The surface covered by this antibody Fv lay mainly on two helices and their connecting loop in a bacterial DUF302 domain-containing protein. It was an acidic patch, with glutamates set among small residues, a proline and a stretch of exposed backbone.

Target sequence: MELGIGTTLTADFDDAVARTRAALQEQGFGVLTEIDLQTTLKEKIGADLDRYLILGACNPGLANRAVGADPQIGLLLPCNVVVRSEGSSAVVVEAMNPQLMVEVTGNPELAAVAEEAAGLLRAAVGSLTS

Starting Fv: VH: QVQLQESGPGLVKPSETLSLTCTVSGFSSGIDLWHWVRQAPGKGLEWLGVISAAGKTYYNTPFTSRLTISVDTSKNQFSLKLSSVTAADTAVYYCARSKGSRLLHWGQGTLVTVSS VL: EIVLTQSPDFQSVTPKEKVTITCRASQSVSDLLHWYQQKPDQSPKLLIKHASELLSGIPSRFSGSGSGTDFTLTINSLEAEDAATYYCQQGMSSLYTFGQGTKLEIK

Predicted starting complex, target first:
Amino acid sequence: MELGIGTTLTADFDDAVARTRAALQEQGFGVLTEIDLQTTLKEKIGADLDRYLILGACNPGLANRAVGADPQIGLLLPCNVVVRSEGSSAVVVEAMNPQLMVEVTGNPELAAVAEEAAGLLRAAVGSLTS
Amino acid sequence: QVQLQESGPGLVKPSETLSLTCTVSGFSSGIDLWHWVRQAPGKGLEWLGVISAAGKTYYNTPFTSRLTISVDTSKNQFSLKLSSVTAADTAVYYCARSKGSRLLHWGQGTLVTVSS
Amino acid sequence: EIVLTQSPDFQSVTPKEKVTITCRASQSVSDLLHWYQQKPDQSPKLLIKHASELLSGIPSRFSGSGSGTDFTLTINSLEAEDAATYYCQQGMSSLYTFGQGTKLEIK
Repeated sequence: MELGIGTTLTADFDDAVARTRAALQEQGFGVLTEIDLQTTLKEKIGADLDRYLILGACNPGLANRAVGADPQIGLLLPCNVVVRSEGSSAVVVEAMNPQLMVEVTGNPELAAVAEEAAGLLRAAVGSLTS
Repeated sequence: QVQLQESGPGLVKPSETLSLTCTVSGFSSGIDLWHWVRQAPGKGLEWLGVISAAGKTYYNTPFTSRLTISVDTSKNQFSLKLSSVTAADTAVYYCARSKGSRLLHWGQGTLVTVSS
Repeated sequence: EIVLTQSPDFQSVTPKEKVTITCRASQSVSDLLHWYQQKPDQSPKLLIKHASELLSGIPSRFSGSGSGTDFTLTINSLEAEDAATYYCQQGMSSLYTFGQGTKLEIK
């Protein structure tokens, strides 16, 4: 099973981030958390990472259904979307595969919400290269 | 292609337990789910319940007190037990594999008749 | 429980006609609505997933549409082999339900 749903863009990094936020919002995902991993690791330990941003994306209706089906599921939420540089002009955008919720928990009650979330994230990611 | 095959007695006496086994080609995918569905003669499809390879279940409401679905991944099998049967439980019983929310692969079905 | 109501229950049709079968859900099921064909003495066969996506190997005369509560299965130019009972099924809730079925017969 693939870990993520993703694509690669030839774009400016900040433009790729803005487009990713908009694409997620079009599919009902708001960004609740944000980790600038490059800046954080540079400040904490002096690491030289290419640009690496983790967006915690949440569709409230899907999140509510997932928690209702399995209260422990919050360990796998929000749905992280990584935006990271690869070289001088390539930007990788990759959302966590929601089917991991079913595989990790073995809980059949998560099957529908995982399938719907995956479809919406594929639509969001797919719109970036249309 | 995934294969499913139902097996078990075709005749069960009232008040006894109906027991069926579905043999599958494998449990290799962690997201696949395994279902029992039945169809009384001349009637529509009735979903009974589901089990994951991890053994977690969800049952249709009228059956929660009588139905047990179990899985034995080492034998490539999952099974159904329905206690205290009556003539109303006479049906063709299907096992099925879902991907996501859809029932993608079905067994051929086996008729179970509840009669004295 | 999400109730699915199909219409019609039964239809006698002539080959080459266009056939439309509807499925109404008692509450929104998004696009988690799937269509099955069951020929006499056979297991159900998945035709359409997610309201409108045809499975591989299903003839292009079959199509599906809808979202939310109202869904349609269409057979454009019916063939004799399409005589069967058709069911919709929702997977939005953990309690899967089927419509009551629509039986098509050839005149």

Structures and effects on binding were all computed by a predictive model, and none was measured. Residues are numbered sequentially along each chain, not by an antibody scheme.

## Round 1: heavy-chain I31->L

Heavy-chain I31, in CDR-H1, rested against the target's M1, Q99 and E103. Changing it to leucine was predicted to impair binding severely, and the variant could not be placed reliably on the target. The two side chains are equal in size and similarly hydrophobic, so the position of the branch probably mattered.

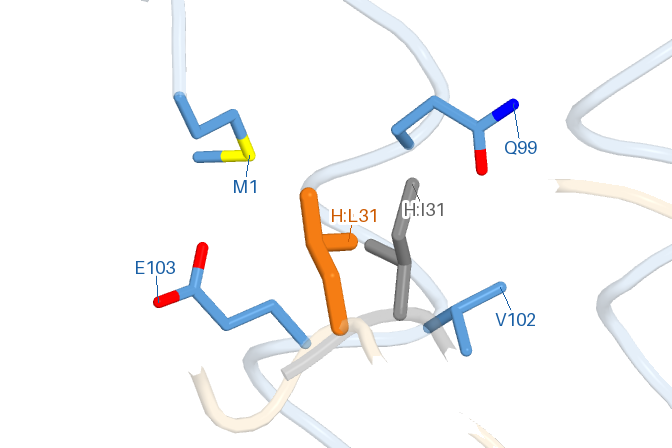
Heavy-chain I31->L beside target M1, Q99, V102 and E103, with the old side chain gray, the new one orange and the target's residues blue. In every panel, a dashed line is a polar contact in that particular model; the text follows the consensus of the predictions, so the two can differ.

## Round 2: heavy-chain S101->T

In CDR-H3, heavy-chain S101 hydrogen-bonded to target E115 through both backbone and side chain. With threonine there, the modelled interaction got stronger, and the variant became the running best. Threonine kept those bonds and also packed against target A111, A112 and E115. Its extra methyl group apparently filled a small space without displacing the hydroxyl.

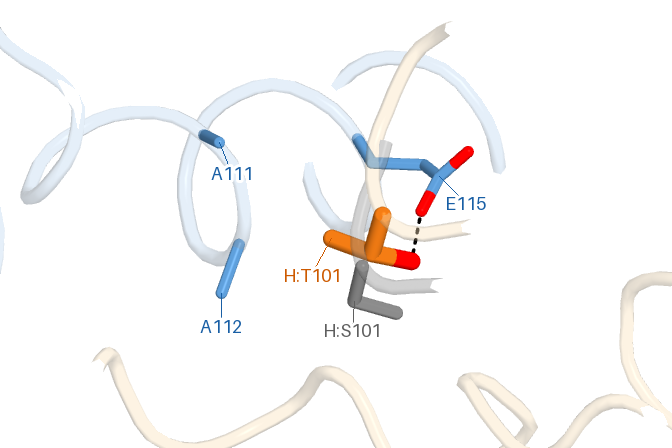
Heavy-chain S101->T with target A111, A112 and E115.

## Round 3: heavy-chain K56->R

Heavy-chain K56, in CDR-H2, hydrogen-bonded to the backbone of target T105 and lay along G106 and N107. Arginine left predicted binding essentially unchanged and was not kept. It preserved these contacts and added a salt bridge to target D70, while light-chain S30 and L32 reached target E116. The additions brought no clear benefit, perhaps because exposed polar groups give up water to pair.

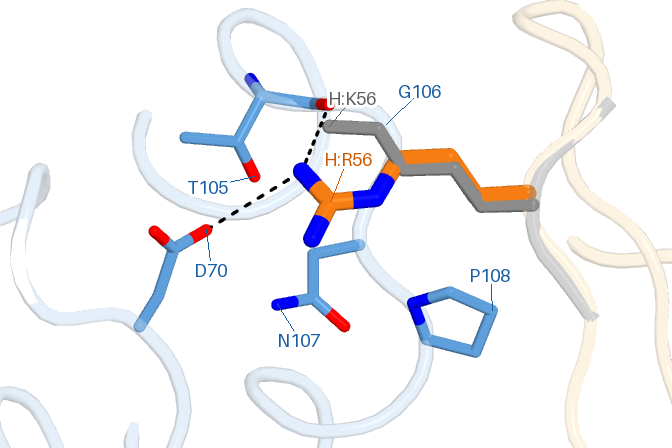
Heavy-chain K56->R with target D70 and T105 to P108.

## Round 4: heavy-chain T101->N

Asparagine replaced heavy-chain T101, which touched target A111 and A112 and hydrogen-bonded to E115. Predicted binding was greatly reduced, and no dependable complex emerged. Asparagine can also form hydrogen bonds, but its amide is larger and farther from the backbone than a hydroxyl, which probably spoiled the fit.

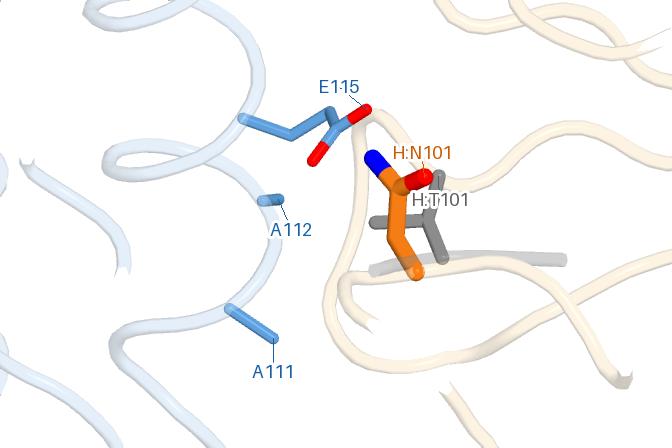
Heavy-chain T101->N with target A111, A112 and E115.

## Round 5: light-chain S94->N

Light-chain S94, in CDR-L3, sat against target E109. The change to asparagine made the modelled interaction much weaker and left the Fv's placement uncertain. No contacts were available to explain so large an effect.

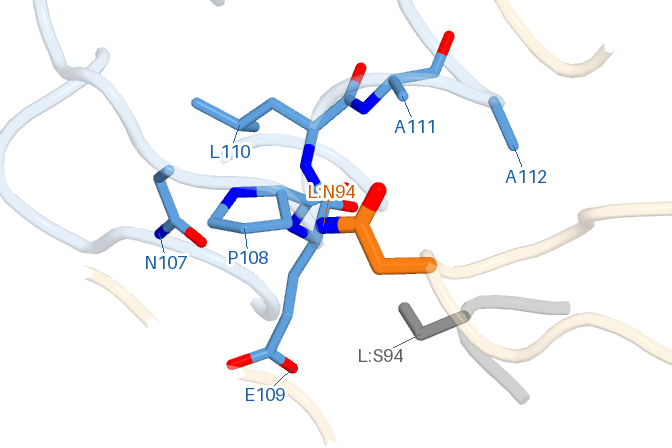
Light-chain S94->N, overlaid on the earlier design's pose, with target N107 to A112.

## Round 6: light-chain H50->D

In CDR-L2, light-chain H50 touched target E115 and hydrogen-bonded to it. Aspartate was predicted to diminish binding sharply. It put a negative charge beside that glutamate, and heavy-chain T101 lost both its hydrogen bonds and its packing with E115. Repulsion introduced on one chain seems to have undone contacts made by the other.

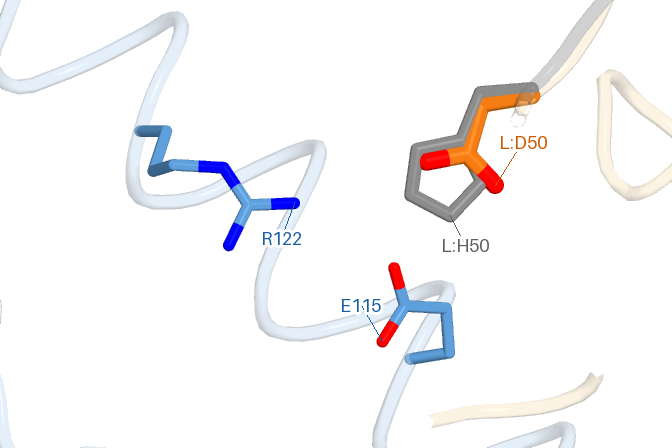
Light-chain H50->D with target E115 and R122.

## Round 7: light-chain G91->K

Light-chain G91, in CDR-L3, only grazed target A112. With lysine in its place, predicted binding fell steeply, and no credible bound arrangement was found. There may have been no room for a long side chain, since a glycine with little contact need not border an empty pocket.

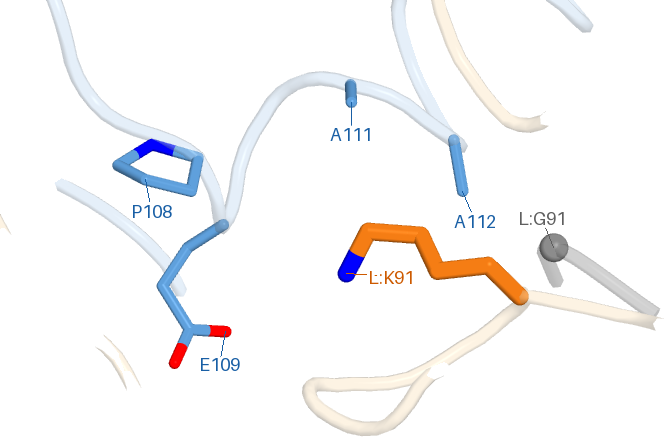
Light-chain G91->K with target P108, E109, A111 and A112.

## Round 8: light-chain S94->K

Lysine was substituted for light-chain S94, the serine next to target E109. The change was predicted to impair binding and was set aside. The lysine touched E109 without forming a salt bridge, while heavy-chain Y58 gained hydrogen bonds to target N107 and E109 and contact with P108. A charge brought into the interface without a close partner may have cost more than those contacts returned.

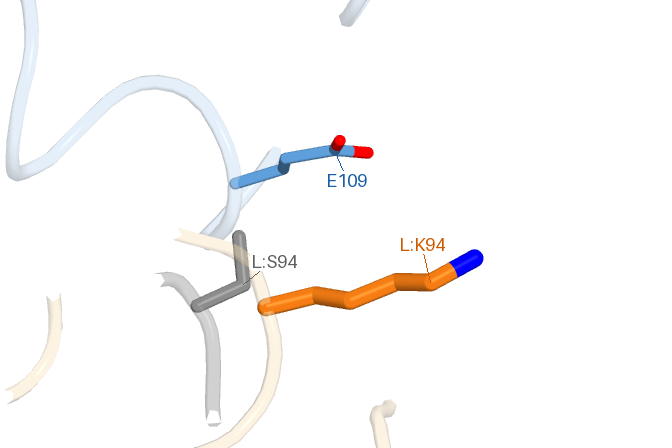
Light-chain S94->K with target E109.

## Round 9: heavy-chain A54->K

Heavy-chain A54, in CDR-H2, made only marginal contact with target G106. Lysine was predicted to boost binding, and it joined heavy-chain T101 in the running best. The new side chain lay across target V104, T105 and G106. It formed no salt bridge, so the gain probably came from its longer reach, perhaps helped by general attraction to an acidic surface.

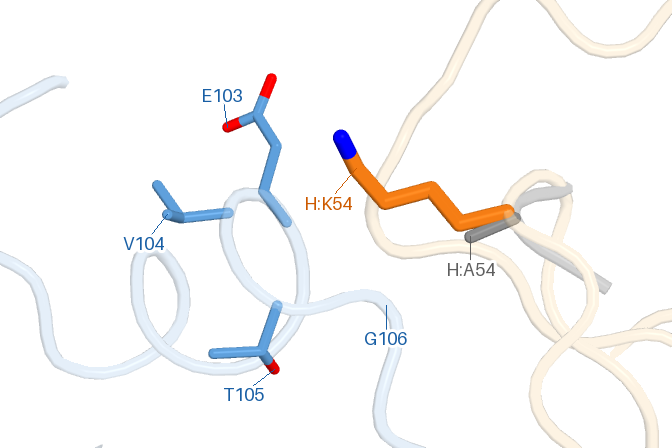
Heavy-chain A54->K with target E103 to G106.

## Round 10: heavy-chain G100->M

In CDR-H3, heavy-chain G100 brushed target A111 and E115. The modelled interaction was about as strong with methionine, so glycine stayed. Methionine found room against target Q99, V102, A111 and E115, but the cost of ordering a flexible side chain may have offset that packing.

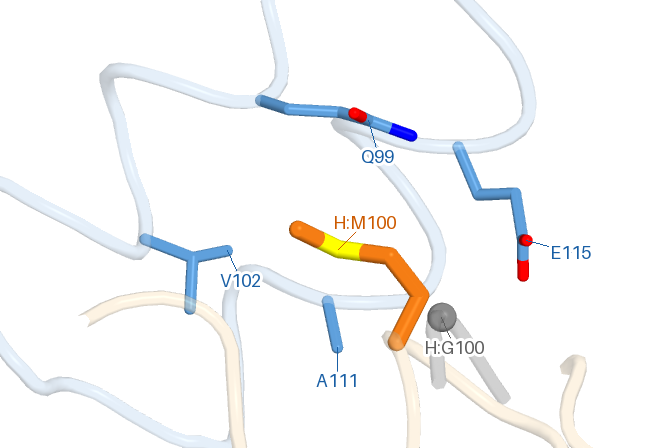
Heavy-chain G100->M with target Q99, V102, A111 and E115.

## Round 11: heavy-chain T101->H

Histidine took the place of heavy-chain T101 against target A111, A112 and E115. The modelled interaction became far weaker, with no well-defined complex. A rigid ring was probably too bulky for a site that accommodated serine and threonine.

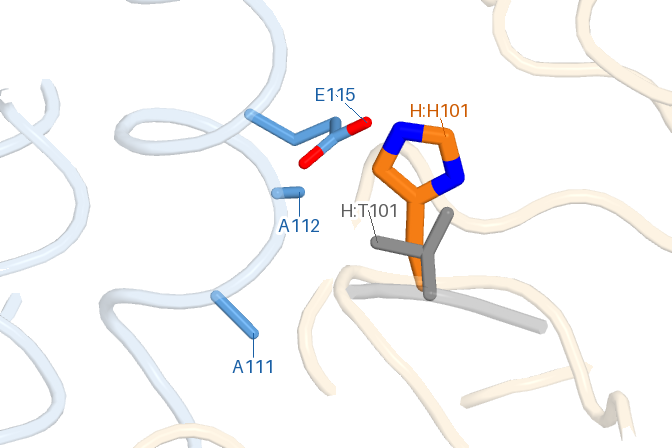
Heavy-chain T101->H with target A111, A112 and E115.

## Round 12: heavy-chain G100->R

Heavy-chain G100, in faint contact with target A111 and E115, was changed to arginine. Predicted binding stayed about level, and the running best stood. Arginine formed a salt bridge with E115 but came close to the target's positive R122, and heavy-chain T101 lost its hydrogen bonds to E115. As with methionine, gains and costs appeared to cancel.

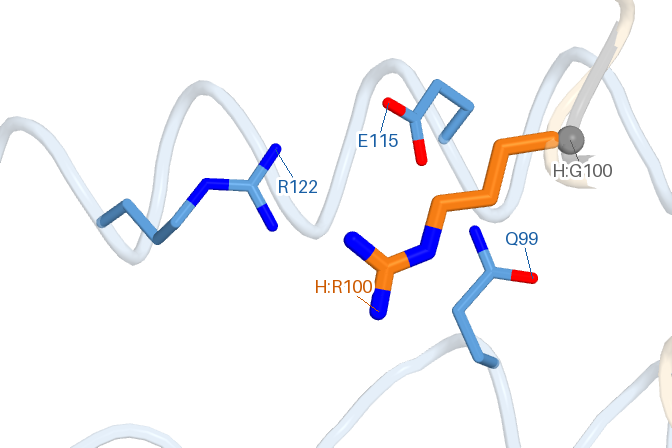
Heavy-chain G100->R with target Q99, E115 and R122.

## Round 13: heavy-chain L33->F

Heavy-chain L33, in CDR-H1, leaned on target P108. Phenylalanine was predicted to diminish binding. Its ring touched target V102, G106 and N107 as well as P108, but heavy-chain K54 lost its packing with target T105 and G106, hydrogen-bonding to the backbone of V104 instead. The larger residue may have won its contacts at a neighbour's expense.

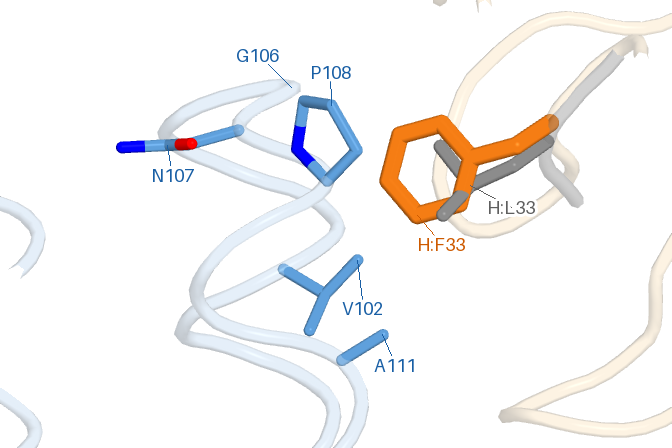
Heavy-chain L33->F with target V102, G106, N107 and P108.

## Round 14: heavy-chain K56->H

Histidine replaced heavy-chain K56, which bonded to the backbone of target T105 and covered G106 and N107. Predicted binding was reduced. Histidine hydrogen-bonded to the backbone of both T105 and G106 but no longer touched N107, and heavy-chain K54 lost contact with target T105. The length or positive charge shared by lysine and arginine seemed to suit this loop better.

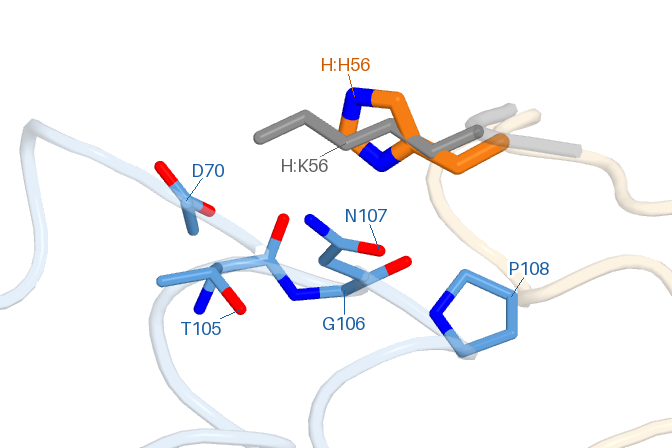
Heavy-chain K56->H with target D70 and T105 to P108.

## Round 15: heavy-chain T101->R

Heavy-chain T101, nestled against target A111, A112 and E115, was changed to arginine. This was predicted to impair binding heavily, and the model settled on no trustworthy arrangement. Although its charge complemented the glutamate, arginine, like asparagine and histidine, presumably could not reproduce the close fit of a small hydroxyl-bearing residue.

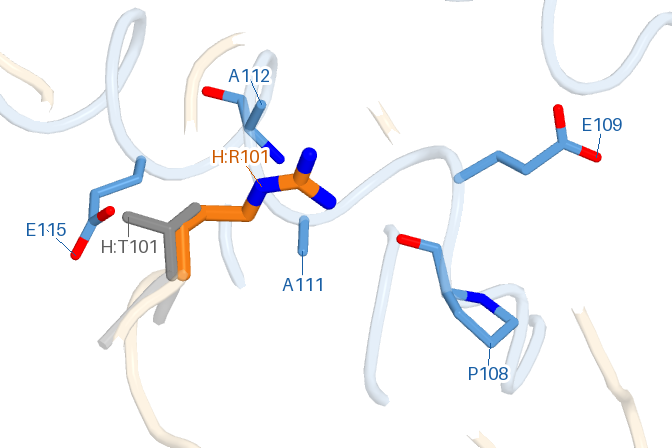
Heavy-chain T101->R, overlaid on the earlier design's pose, with target A111, A112 and E115.

## Round 16: heavy-chain Y58->V, light-chain M92->Y and S94->K

Three changes were made together. Heavy-chain Y58 in CDR-H2 and light-chain S94, both touching target E109, became valine and lysine respectively, while light-chain M92 in CDR-L3, touching target R65, became tyrosine. The combination was predicted to improve binding and became the running best.

The valine packed against target P108, the tyrosine spanned R65 and E116, and the lysine formed a salt bridge with E109. On its own, in round 8, that lysine had made no such bridge, and heavy-chain Y58 had hydrogen-bonded to the glutamate. Removing that tyrosine may have freed E109 to pair with lysine, although the gain could not be assigned to any single change.

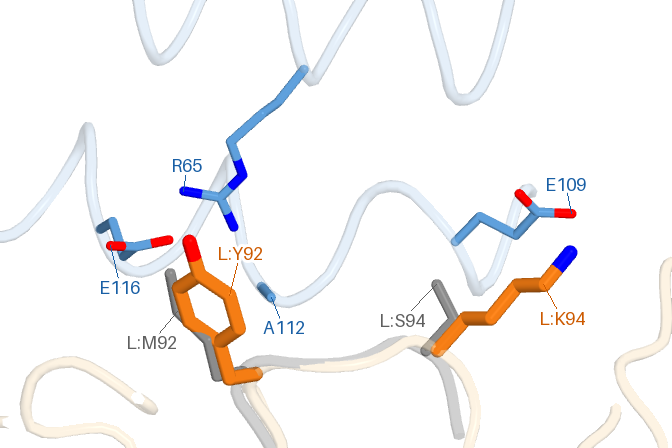
Light-chain M92->Y and S94->K with target R65, E109, A112 and E116.

## The resulting interface

The best design overall came from round 16 and carried heavy-chain A54->K, Y58->V and S101->T with light-chain M92->Y and S94->K. Its predicted binding was greatly improved over the start, and its interface was modelled with confidence.

Final Fv: VH: QVQLQESGPGLVKPSETLSLTCTVSGFSSGIDLWHWVRQAPGKGLEWLGVISAKGKTVYNTPFTSRLTISVDTSKNQFSLKLSSVTAADTAVYYCARSKGTRLLHWGQGTLVTVSS VL: EIVLTQSPDFQSVTPKEKVTITCRASQSVSDLLHWYQQKPDQSPKLLIKHASELLSGIPSRFSGSGSGTDFTLTINSLEAEDAATYYCQQGYSKLYTFGQGTKLEIK

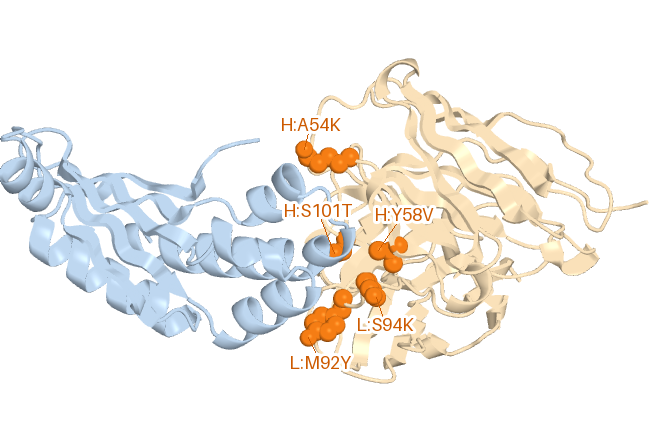
The whole final complex, with the target pale blue, the binder pale orange and the side chains that differ from the start as orange spheres.

The predictions favored a close-fitting polar cluster around target E115: threonine at heavy-chain 101, a salt bridge from heavy-chain R102 and a hydrogen bond from light-chain H50. Along the target's loop, they favored long, positive side chains at heavy-chain 54 and 56, beside the hydrogen bond from heavy-chain S52 to the backbone of target G106. Aliphatic residues at heavy-chain 33, 50 and 58 surrounded target P108, and isoleucine was preferred to leucine at heavy-chain 31. Light-chain Y92 and K94, facing target E116 and E109, were favored as a set with heavy-chain V58.

The predictions argued against a negative charge near target E115, larger residues at heavy-chain 101, lysine at light-chain 91, phenylalanine at heavy-chain 33, histidine at heavy-chain 56, and asparagine or lysine as a lone change at light-chain 94. Extra contacts at heavy-chain 100 brought no clear return. On this surface, added contact did not guarantee stronger predicted binding, and the favored single changes extended the packing while leaving existing hydrogen bonds intact.